How does an antibody grip a surface rich in charged and polar side chains, which water already satisfies? This site on a PRC-barrel domain-containing protein from Halobacteriales poses that problem: any polar group buried by a binder needs a suitable new partner. All structures and binding effects described here are computed, not measured.

Target sequence: MVAQFTDRHLGKRVVDHNGVEVGTVDDVRNGDLYVKVGPDADSETLSELHWDGTVNKEVHRLPDQYVSDITDTTVRITI

Starting antibody Fv: VH: QVQLQQSGDDLVKPGASVKLSCKASGYTFTKYAIDWIKQRPGQGLEWIGRIDPFDGYTYYNEIFKGKATLTVDISSSTAYIQLSSLSSEDSAVYFCARLGYGIPGLAYWGQGTSVTVSS VL: DIQMTQSPASLSASVGETVTITCRTSGDIGILLAWYQQKQGKSPQLLVYNANKLVDGVPSRFSGSGSVTQYTLKISSLQPEDFGNYYCQHFRSNPSTFGGGTKVEIK

Backbone model:
Amino acid sequence: MVAQFTDRHLGKRVVDHNGVEVGTVDDVRNGDLYVKVGPDADSETLSELHWDGTVNKEVHRLPDQYVSDITDTTVRITI
Amino acid sequence: QVQLQQSGDDLVKPGASVKLSCKASGYTFTKYAIDWIKQRPGQGLEWIGRIDPFDGYTYYNEIFKGKATLTVDISSSTAYIQLSSLSSEDSAVYFCARLGYGIPGLAYWGQGTSVTVSS
Amino acid sequence: DIQMTQSPASLSASVGETVTITCRTSGDIGILLAWYQQKQGKSPQLLVYNANKLVDGVPSRFSGSGSVTQYTLKISSLQPEDFGNYYCQHFRSNPSTFGGGTKVEIK
Repeated sequence: MVAQFTDRHLGKRVVDHNGVEVGTVDDVRNGDLYVKVGPDADSETLSELHWDGTVNKEVHRLPDQYVSDITDTTVRITI
Repeated sequence: QVQLQQSGDDLVKPGASVKLSCKASGYTFTKYAIDWIKQRPGQGLEWIGRIDPFDGYTYYNEIFKGKATLTVDISSSTAYIQLSSLSSEDSAVYFCARLGYGIPGLAYWGQGTSVTVSS
Repeated sequence: DIQMTQSPASLSASVGETVTITCRTSGDIGILLAWYQQKQGKSPQLLVYNANKLVDGVPSRFSGSGSVTQYTLKISSLQPEDFGNYYCQHFRSNPSTFGGGTKVEIK
């Protein structure tokens, strides 16, 4: 069963497993979270998400398999 | 500059609880997680857990669940570890630590707090 | 959980020698490995992050290498201030476990 996210998550911080902010939820399209990468994102996290391969793309789909938890403020990812 | 100042050493009795503090300064407290590490005398380092001060979210090493409780007080920029049901195995130095800027590695460490559990 | 196996547990060496410490992991951690030095009665100090990146101010006689599941810390031309304990730690997943440590002693 694929997770279906709603726009109530817009603006939440996205945080990796080390507690480092990767970005913020910028959009929700067809139940998927889209993340605008922040300035503090770890380069290895971006590489693992495959978000480091294009200079023209500020917003990336976050595959739901990486989401470990969502709180009132934060989307947490396993990587 | 970044500093993590830990509370003074404690001598406690078995079965009691203790709460240790780690006061952060020199950075925006809510932007970086705080890790807690245990070191028994003459032994290696054990990772206890990590707390995100932004919302209090915690990650625990399973072996410390039920033993350790991590909390924060944002208004005082202070992280806490509470240790419950103390026994001799809990006698150790406890460190708080934080990642470096853009570095997946613990660059900033408190000075450590020694807890001694005695009868 | 990813287990960290560090070897040797201890070693003795003379000033000027080169020593190598190994950290093996039970799962793939990529390059997400750090090395620490801890002197008696002090807090650990970060030496290396991302397997091979030296923290600013760490002497160049320290070098890290490795990837996936096997990593080394090399100390070339050992100095008196290098004796102490060394630990590896991974940052691939939680818990961020440490290796068991290596004590480096003067011969």

Binder residues are marked HC (heavy chain) or LC (light chain), and unmarked residues are the target's. Numbering is sequential along each chain. Each variant is made from the parent sequence, meaning the best design so far.

## HC Asp52

Q: In CDR-H2, HC Asp52 forms salt bridges with the target's Arg13 and Arg76. Does glutamate in place of HC Asp52 reduce affinity?

A: Yes, predicted affinity falls sharply, and no reliable bound arrangement emerges. The charge is preserved, so the extra methylene probably carries the carboxylate out of register with the arginines.

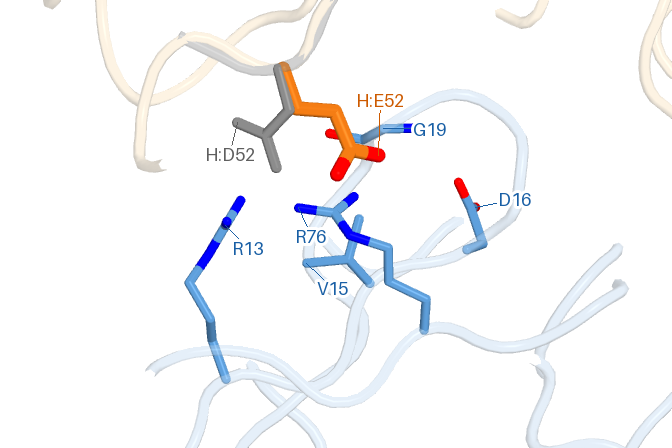
Glutamate (orange) in place of HC Asp52 (gray), overlaid on the parent's pose, with target residues including Arg13 and Arg76 in blue. The close-ups each come from a single predicted structure, whose polar contacts are dashed; a bond that most other predictions lack is treated as absent in the text.

## HC Tyr59 and HC Gly102

Q: HC Tyr59 hydrogen-bonds to Arg76, while HC Gly102 in CDR-H3 grazes Asp42. How do leucine in place of HC Tyr59 and proline in place of HC Gly102 alter recognition?

A: Modelled recognition worsens greatly, leaving the binder's placement uncertain. Leucine removes an aromatic ring and proline restricts a flexible backbone, but this variant cannot separate their effects.

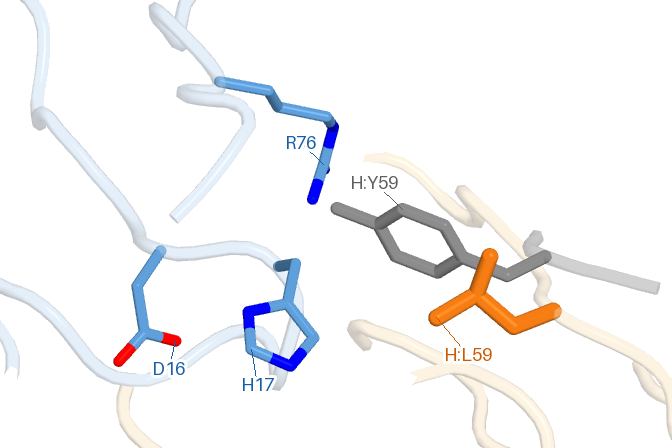
Leucine in place of HC Tyr59, with target Asp16, His17 and Arg76.

## HC Asp55

Q: HC Asp55 in CDR-H2 hydrogen-bonds to Thr71, Thr73 and Thr74 and pairs with Arg76. Would you expect glutamate in its place to loosen the binder's hold?

A: Yes, the predicted hold is far looser, with no dependable structure to inspect. This cluster of polar partners likely suits aspartate's shorter reach.

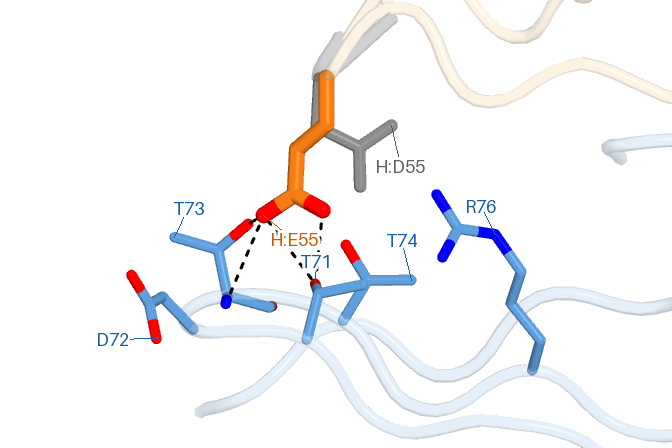
Glutamate in place of HC Asp55, with target Thr71, Thr73, Thr74 and Arg76.

## Methionine at HC 59

Q: Rank methionine in place of HC Tyr59, a CDR-H2 partner of Arg76, against the parent sequence: which binds more strongly?

A: The parent, by prediction. Methionine only brushes His17, and LC Asn94 loses its hydrogen bond to that residue's backbone. A flexible chain may support this region less well than a flat ring.

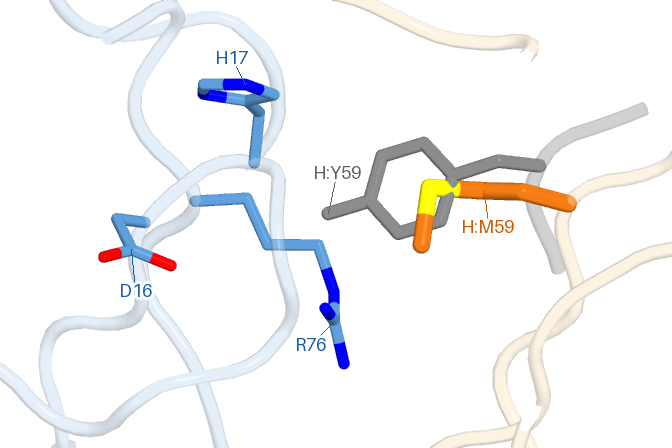
Methionine in place of HC Tyr59, with target Asp16, His17 and Arg76.

## Leucine at HC 59

Q: How would you rate leucine alone in place of HC Tyr59, beside Arg76?

A: Very harmful to computed binding, with no credible complex. Branched leucine probably fits poorly where the ring lay. It suffices to explain the earlier double variant's result, so proline's own effect remains unknown.

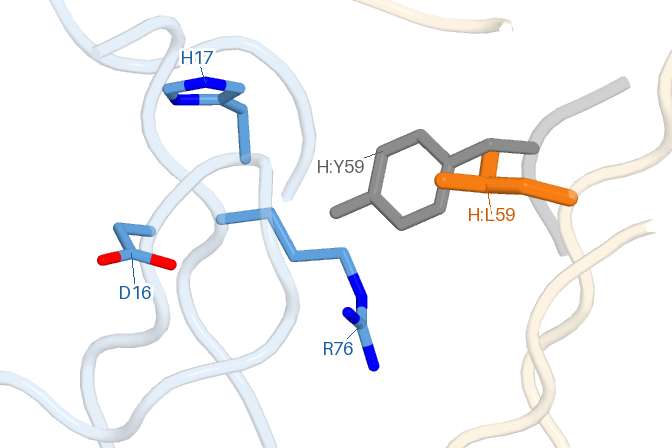
Leucine in place of HC Tyr59, near target Asp16, His17 and Arg76.

## Phenylalanine at HC 59

Q: Is phenylalanine in place of HC Tyr59, which removes the hydroxyl available to Arg76, bad news for binding?

A: Neither good nor bad, the prediction suggests, and the parent stays. Phenylalanine makes only faint contact with Arg76, while Asn18 gains packing from HC Leu99 and loses a bond to the LC Phe91 backbone. Alongside methionine and leucine, this implies that the ring matters more than the hydroxyl.

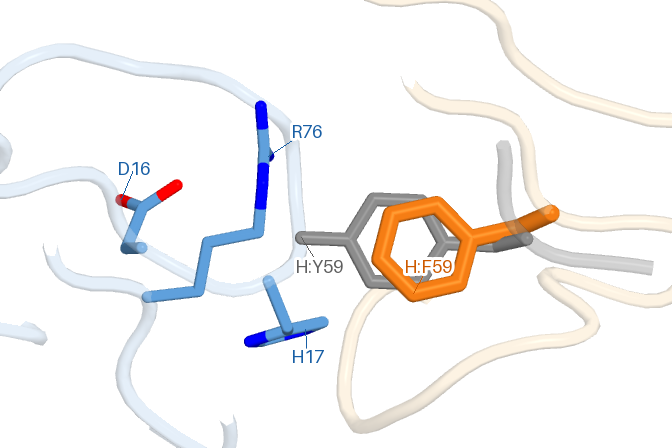
Phenylalanine in place of HC Tyr59, with target Asp16, His17 and Arg76.

## Leucine at HC 50

Q: HC Arg50 in CDR-H2 hydrogen-bonds to the His17 backbone and to Asn18, against which it also rests. Does leucine in its place reduce affinity?

A: Yes, predicted affinity drops steeply, and the binding geometry is unresolved. Leucine presumably lacks both the length and the hydrogen-bond donors to engage this target loop.

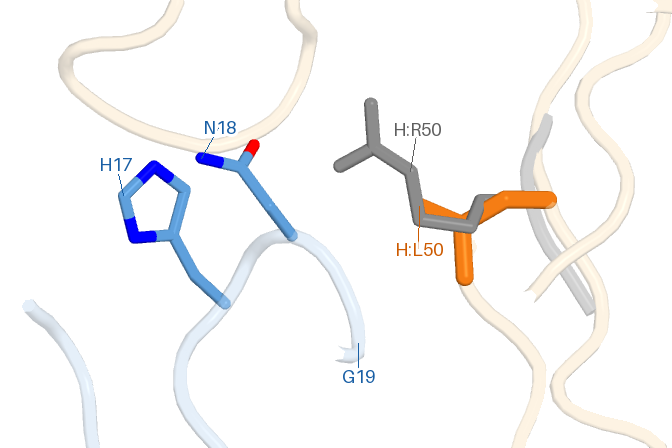
Leucine in place of HC Arg50, overlaid on the parent's pose, with target His17, Asn18 and Gly19.

## LC Arg92 and LC Asn94

Q: In CDR-L3, LC Arg92 forms a salt bridge with Glu48 and bonds through its backbone to His17, whose own backbone bonds to LC Asn94. How do phenylalanine in place of LC Arg92 and isoleucine in place of LC Asn94 alter recognition?

A: Modelled recognition worsens. Phenylalanine keeps the backbone bond but loses the salt bridge, and isoleucine trades a hydrogen bond for packing against His17. These polar losses apparently outweigh new contacts between HC Tyr101 and Asp40, though neither replacement can be blamed alone.

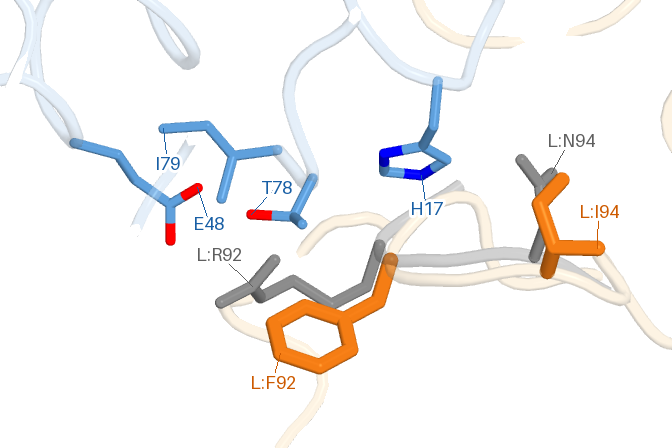
Phenylalanine in place of LC Arg92 and isoleucine in place of LC Asn94, with target His17 and Glu48.

## LC Ile31

Q: LC Ile31 in CDR-L1 lies against Glu44 on a target helix. Would you expect valine in its place to loosen the hold?

A: No, the computed hold is about the same, and the parent is retained. Valine still meets Glu44, so isoleucine's extra carbon seems dispensable.

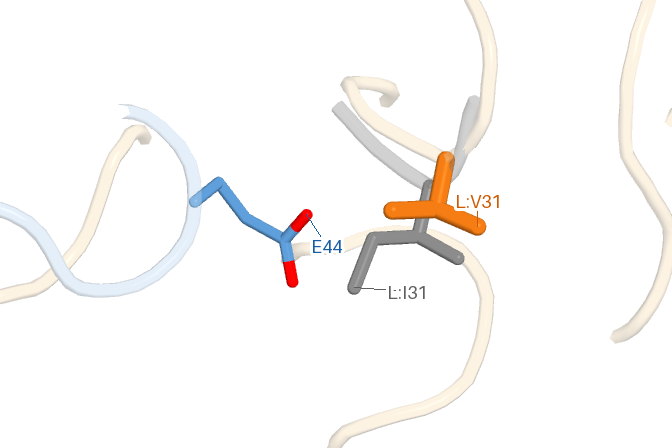
Valine in place of LC Ile31, with target Glu44.

## LC Phe91

Q: LC Phe91 in CDR-L3 rests on Asn18, and its backbone hydrogen-bonds to His17 and Asn18. Which binds more strongly, the parent or a variant with tryptophan in place of LC Phe91?

A: The parent, by a wide predicted margin. The variant has no trustworthy placement, perhaps because the larger ring crowds Asn18 and displaces those backbone bonds.

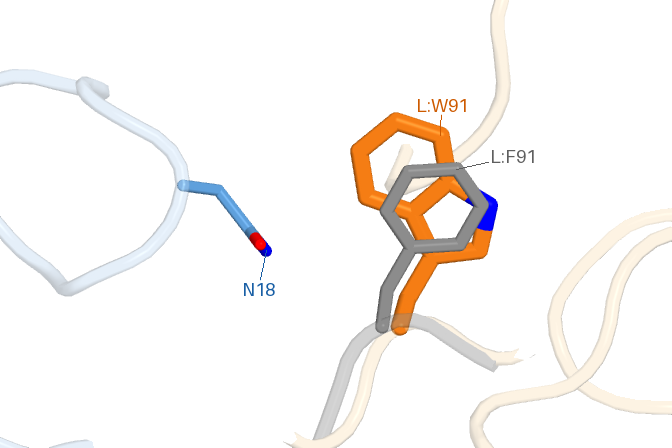
Tryptophan in place of LC Phe91, with target Asn18.

## HC Pro104

Q: HC Pro104 in CDR-H3 scarcely reaches Asp42. How would you rate lysine in its place?

A: Beneficial to predicted binding, and this variant becomes the parent sequence. Lysine forms a salt bridge with Asp16, hydrogen-bonds to Asn18 and lies against Asp42. Although HC Arg50 and LC Phe91 lose their bonds to Asn18, a positive charge among acidic residues plausibly more than compensates.

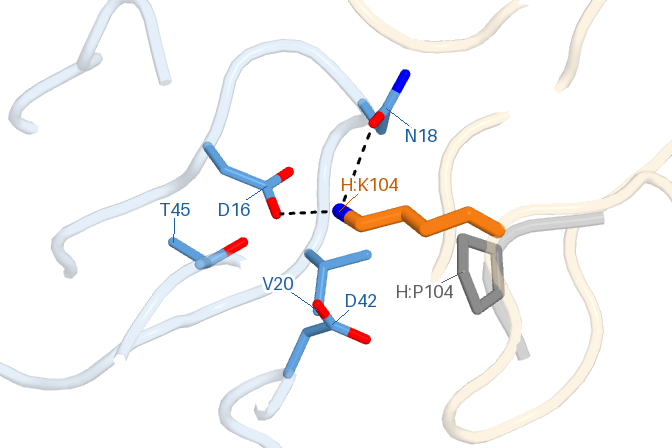
Lysine in place of HC Pro104, with target Asp16, Asn18 and Asp42.

## HC Tyr57

Q: HC Tyr57 in CDR-H2 hydrogen-bonds to Asp69 and spreads across Asp69, Thr71 and Arg76. Is leucine in its place bad news?

A: Yes, very bad news for modelled binding, and no convincing complex forms. Leucine offers neither a broad face for these strand residues nor a hydroxyl, and either loss could matter.

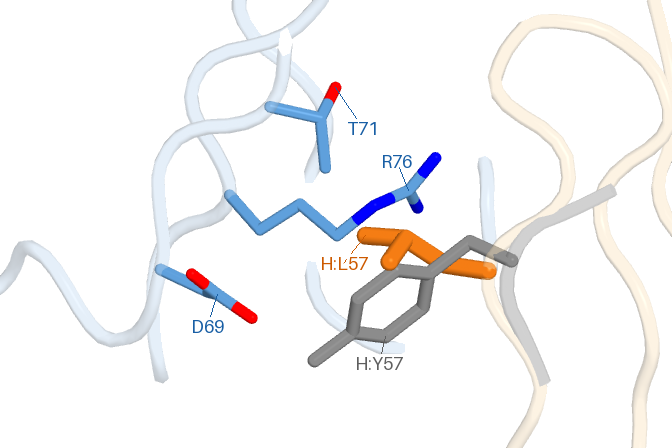
Leucine in place of HC Tyr57, overlaid on the parent's pose, with target Asp69, Thr71 and Arg76.

## Threonine at HC 50

Q: In the current parent, HC Arg50 still bonds to the His17 backbone and leans on Asn18. Does threonine in its place reduce affinity?

A: Yes, computed affinity decreases greatly, and the bound arrangement is uncertain. Polarity alone seems insufficient: threonine, like leucine, is probably too short.

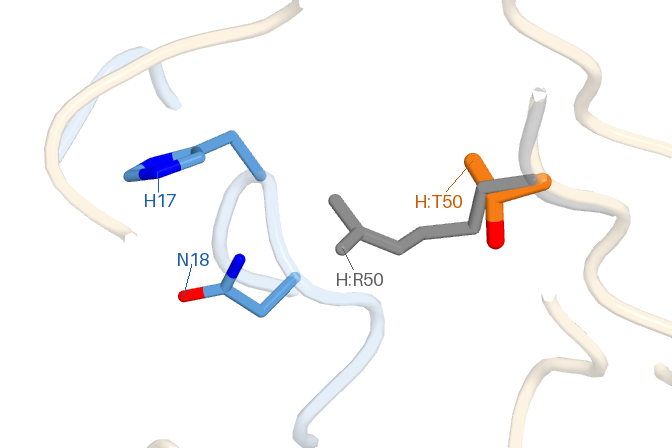
Threonine in place of HC Arg50, overlaid on the parent's pose, with target His17 and Asn18.

## HC Gly102

Q: HC Gly102 makes only glancing contact with Asp42. How does histidine in its place alter recognition?

A: Predicted recognition improves, and the replacement is carried forward. Histidine hydrogen-bonds to Asp42 and the Pro39 backbone and sits against Asp40, likely engaging a loop that glycine could hardly reach. Elsewhere, LC Asn50 gains a bond to Glu44, and HC Arg50 regains its Asn18 bond as HC Lys104 loses its own.

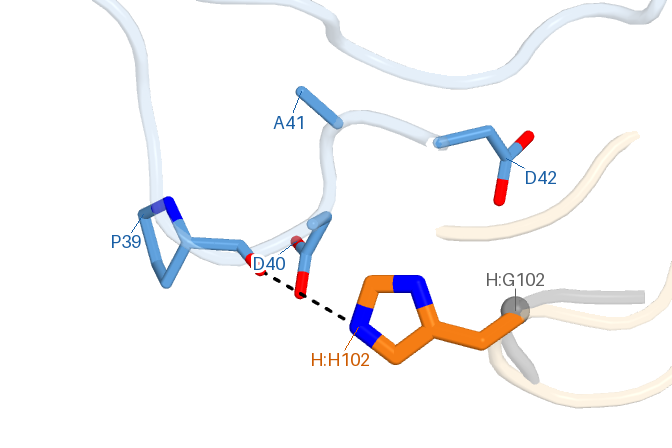
Histidine in place of HC Gly102, with target Pro39, Asp40 and Asp42.

## LC Asn50 and LC Arg92

Q: LC Asn50 in CDR-L2 touches and hydrogen-bonds to Glu44, while LC Arg92 engages Glu48 and His17. Would you expect tyrosine in place of LC Asn50, with lysine in place of LC Arg92, to loosen the hold?

A: No, the modelled hold tightens, and both are kept. Tyrosine lies against Glu44 and hydrogen-bonds to Asp42, while lysine preserves the salt bridge and backbone bond. HC Lys104 gains packing against Asn18, and LC Ser93 loses its backbone bond to His17. Tyrosine's reach may help, but neither replacement is tested alone.

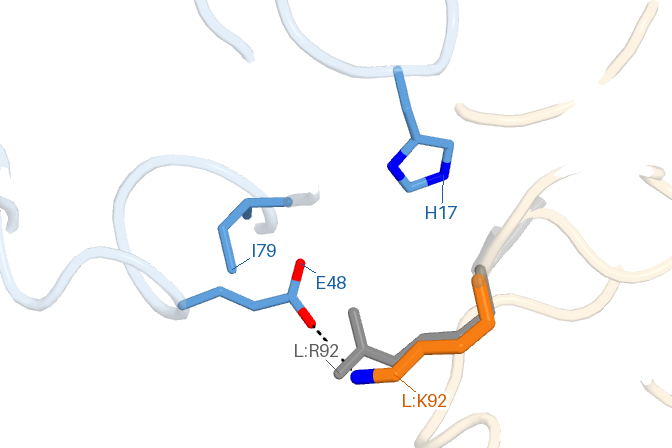
Lysine in place of LC Arg92, with target His17, Glu48 and Ile79.

## What this target wants

The best design combines HC His102, HC Lys104, LC Tyr50 and LC Lys92, and is predicted to bind far better than the starting antibody.

Final sequence: VH: QVQLQQSGDDLVKPGASVKLSCKASGYTFTKYAIDWIKQRPGQGLEWIGRIDPFDGYTYYNEIFKGKATLTVDISSSTAYIQLSSLSSEDSAVYFCARLGYHIKGLAYWGQGTSVTVSS VL: DIQMTQSPASLSASVGETVTITCRTSGDIGILLAWYQQKQGKSPQLLVYYANKLVDGVPSRFSGSGSVTQYTLKISSLQPEDFGNYYCQHFKSNPSTFGGGTKVEIK

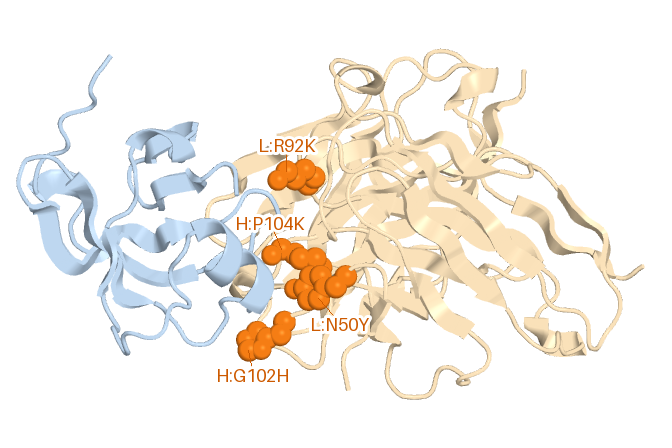
The final complex, with the target pale blue, the binder pale orange and the replaced side chains as orange spheres.

The predictions favor preserving a closely fitted core. Around Arg13, Arg76 and the neighbouring threonines, that means short aspartates at HC 52 and HC 55, tyrosine at HC 57 and an aromatic ring at HC 59. His17 and Asn18 are best served by the long HC Arg50 and by the CDR-L3 backbone, with phenylalanine at LC 91.

The predicted gains lie along the target's acidic patch. In the final model, HC Lys104 forms salt bridges with Asp16 and Asp42, HC His102 engages Pro39 and Asp40, LC Tyr50 spans Asp42 and Glu44, and a positive residue at LC 92 pairs with Glu48. LC 31 accepts isoleucine or valine. The predictions argue against lengthening the core aspartates, making the CDR-H2 tyrosines aliphatic, shortening HC Arg50, enlarging LC Phe91, or making LC 92 and LC 94 hydrophobic together.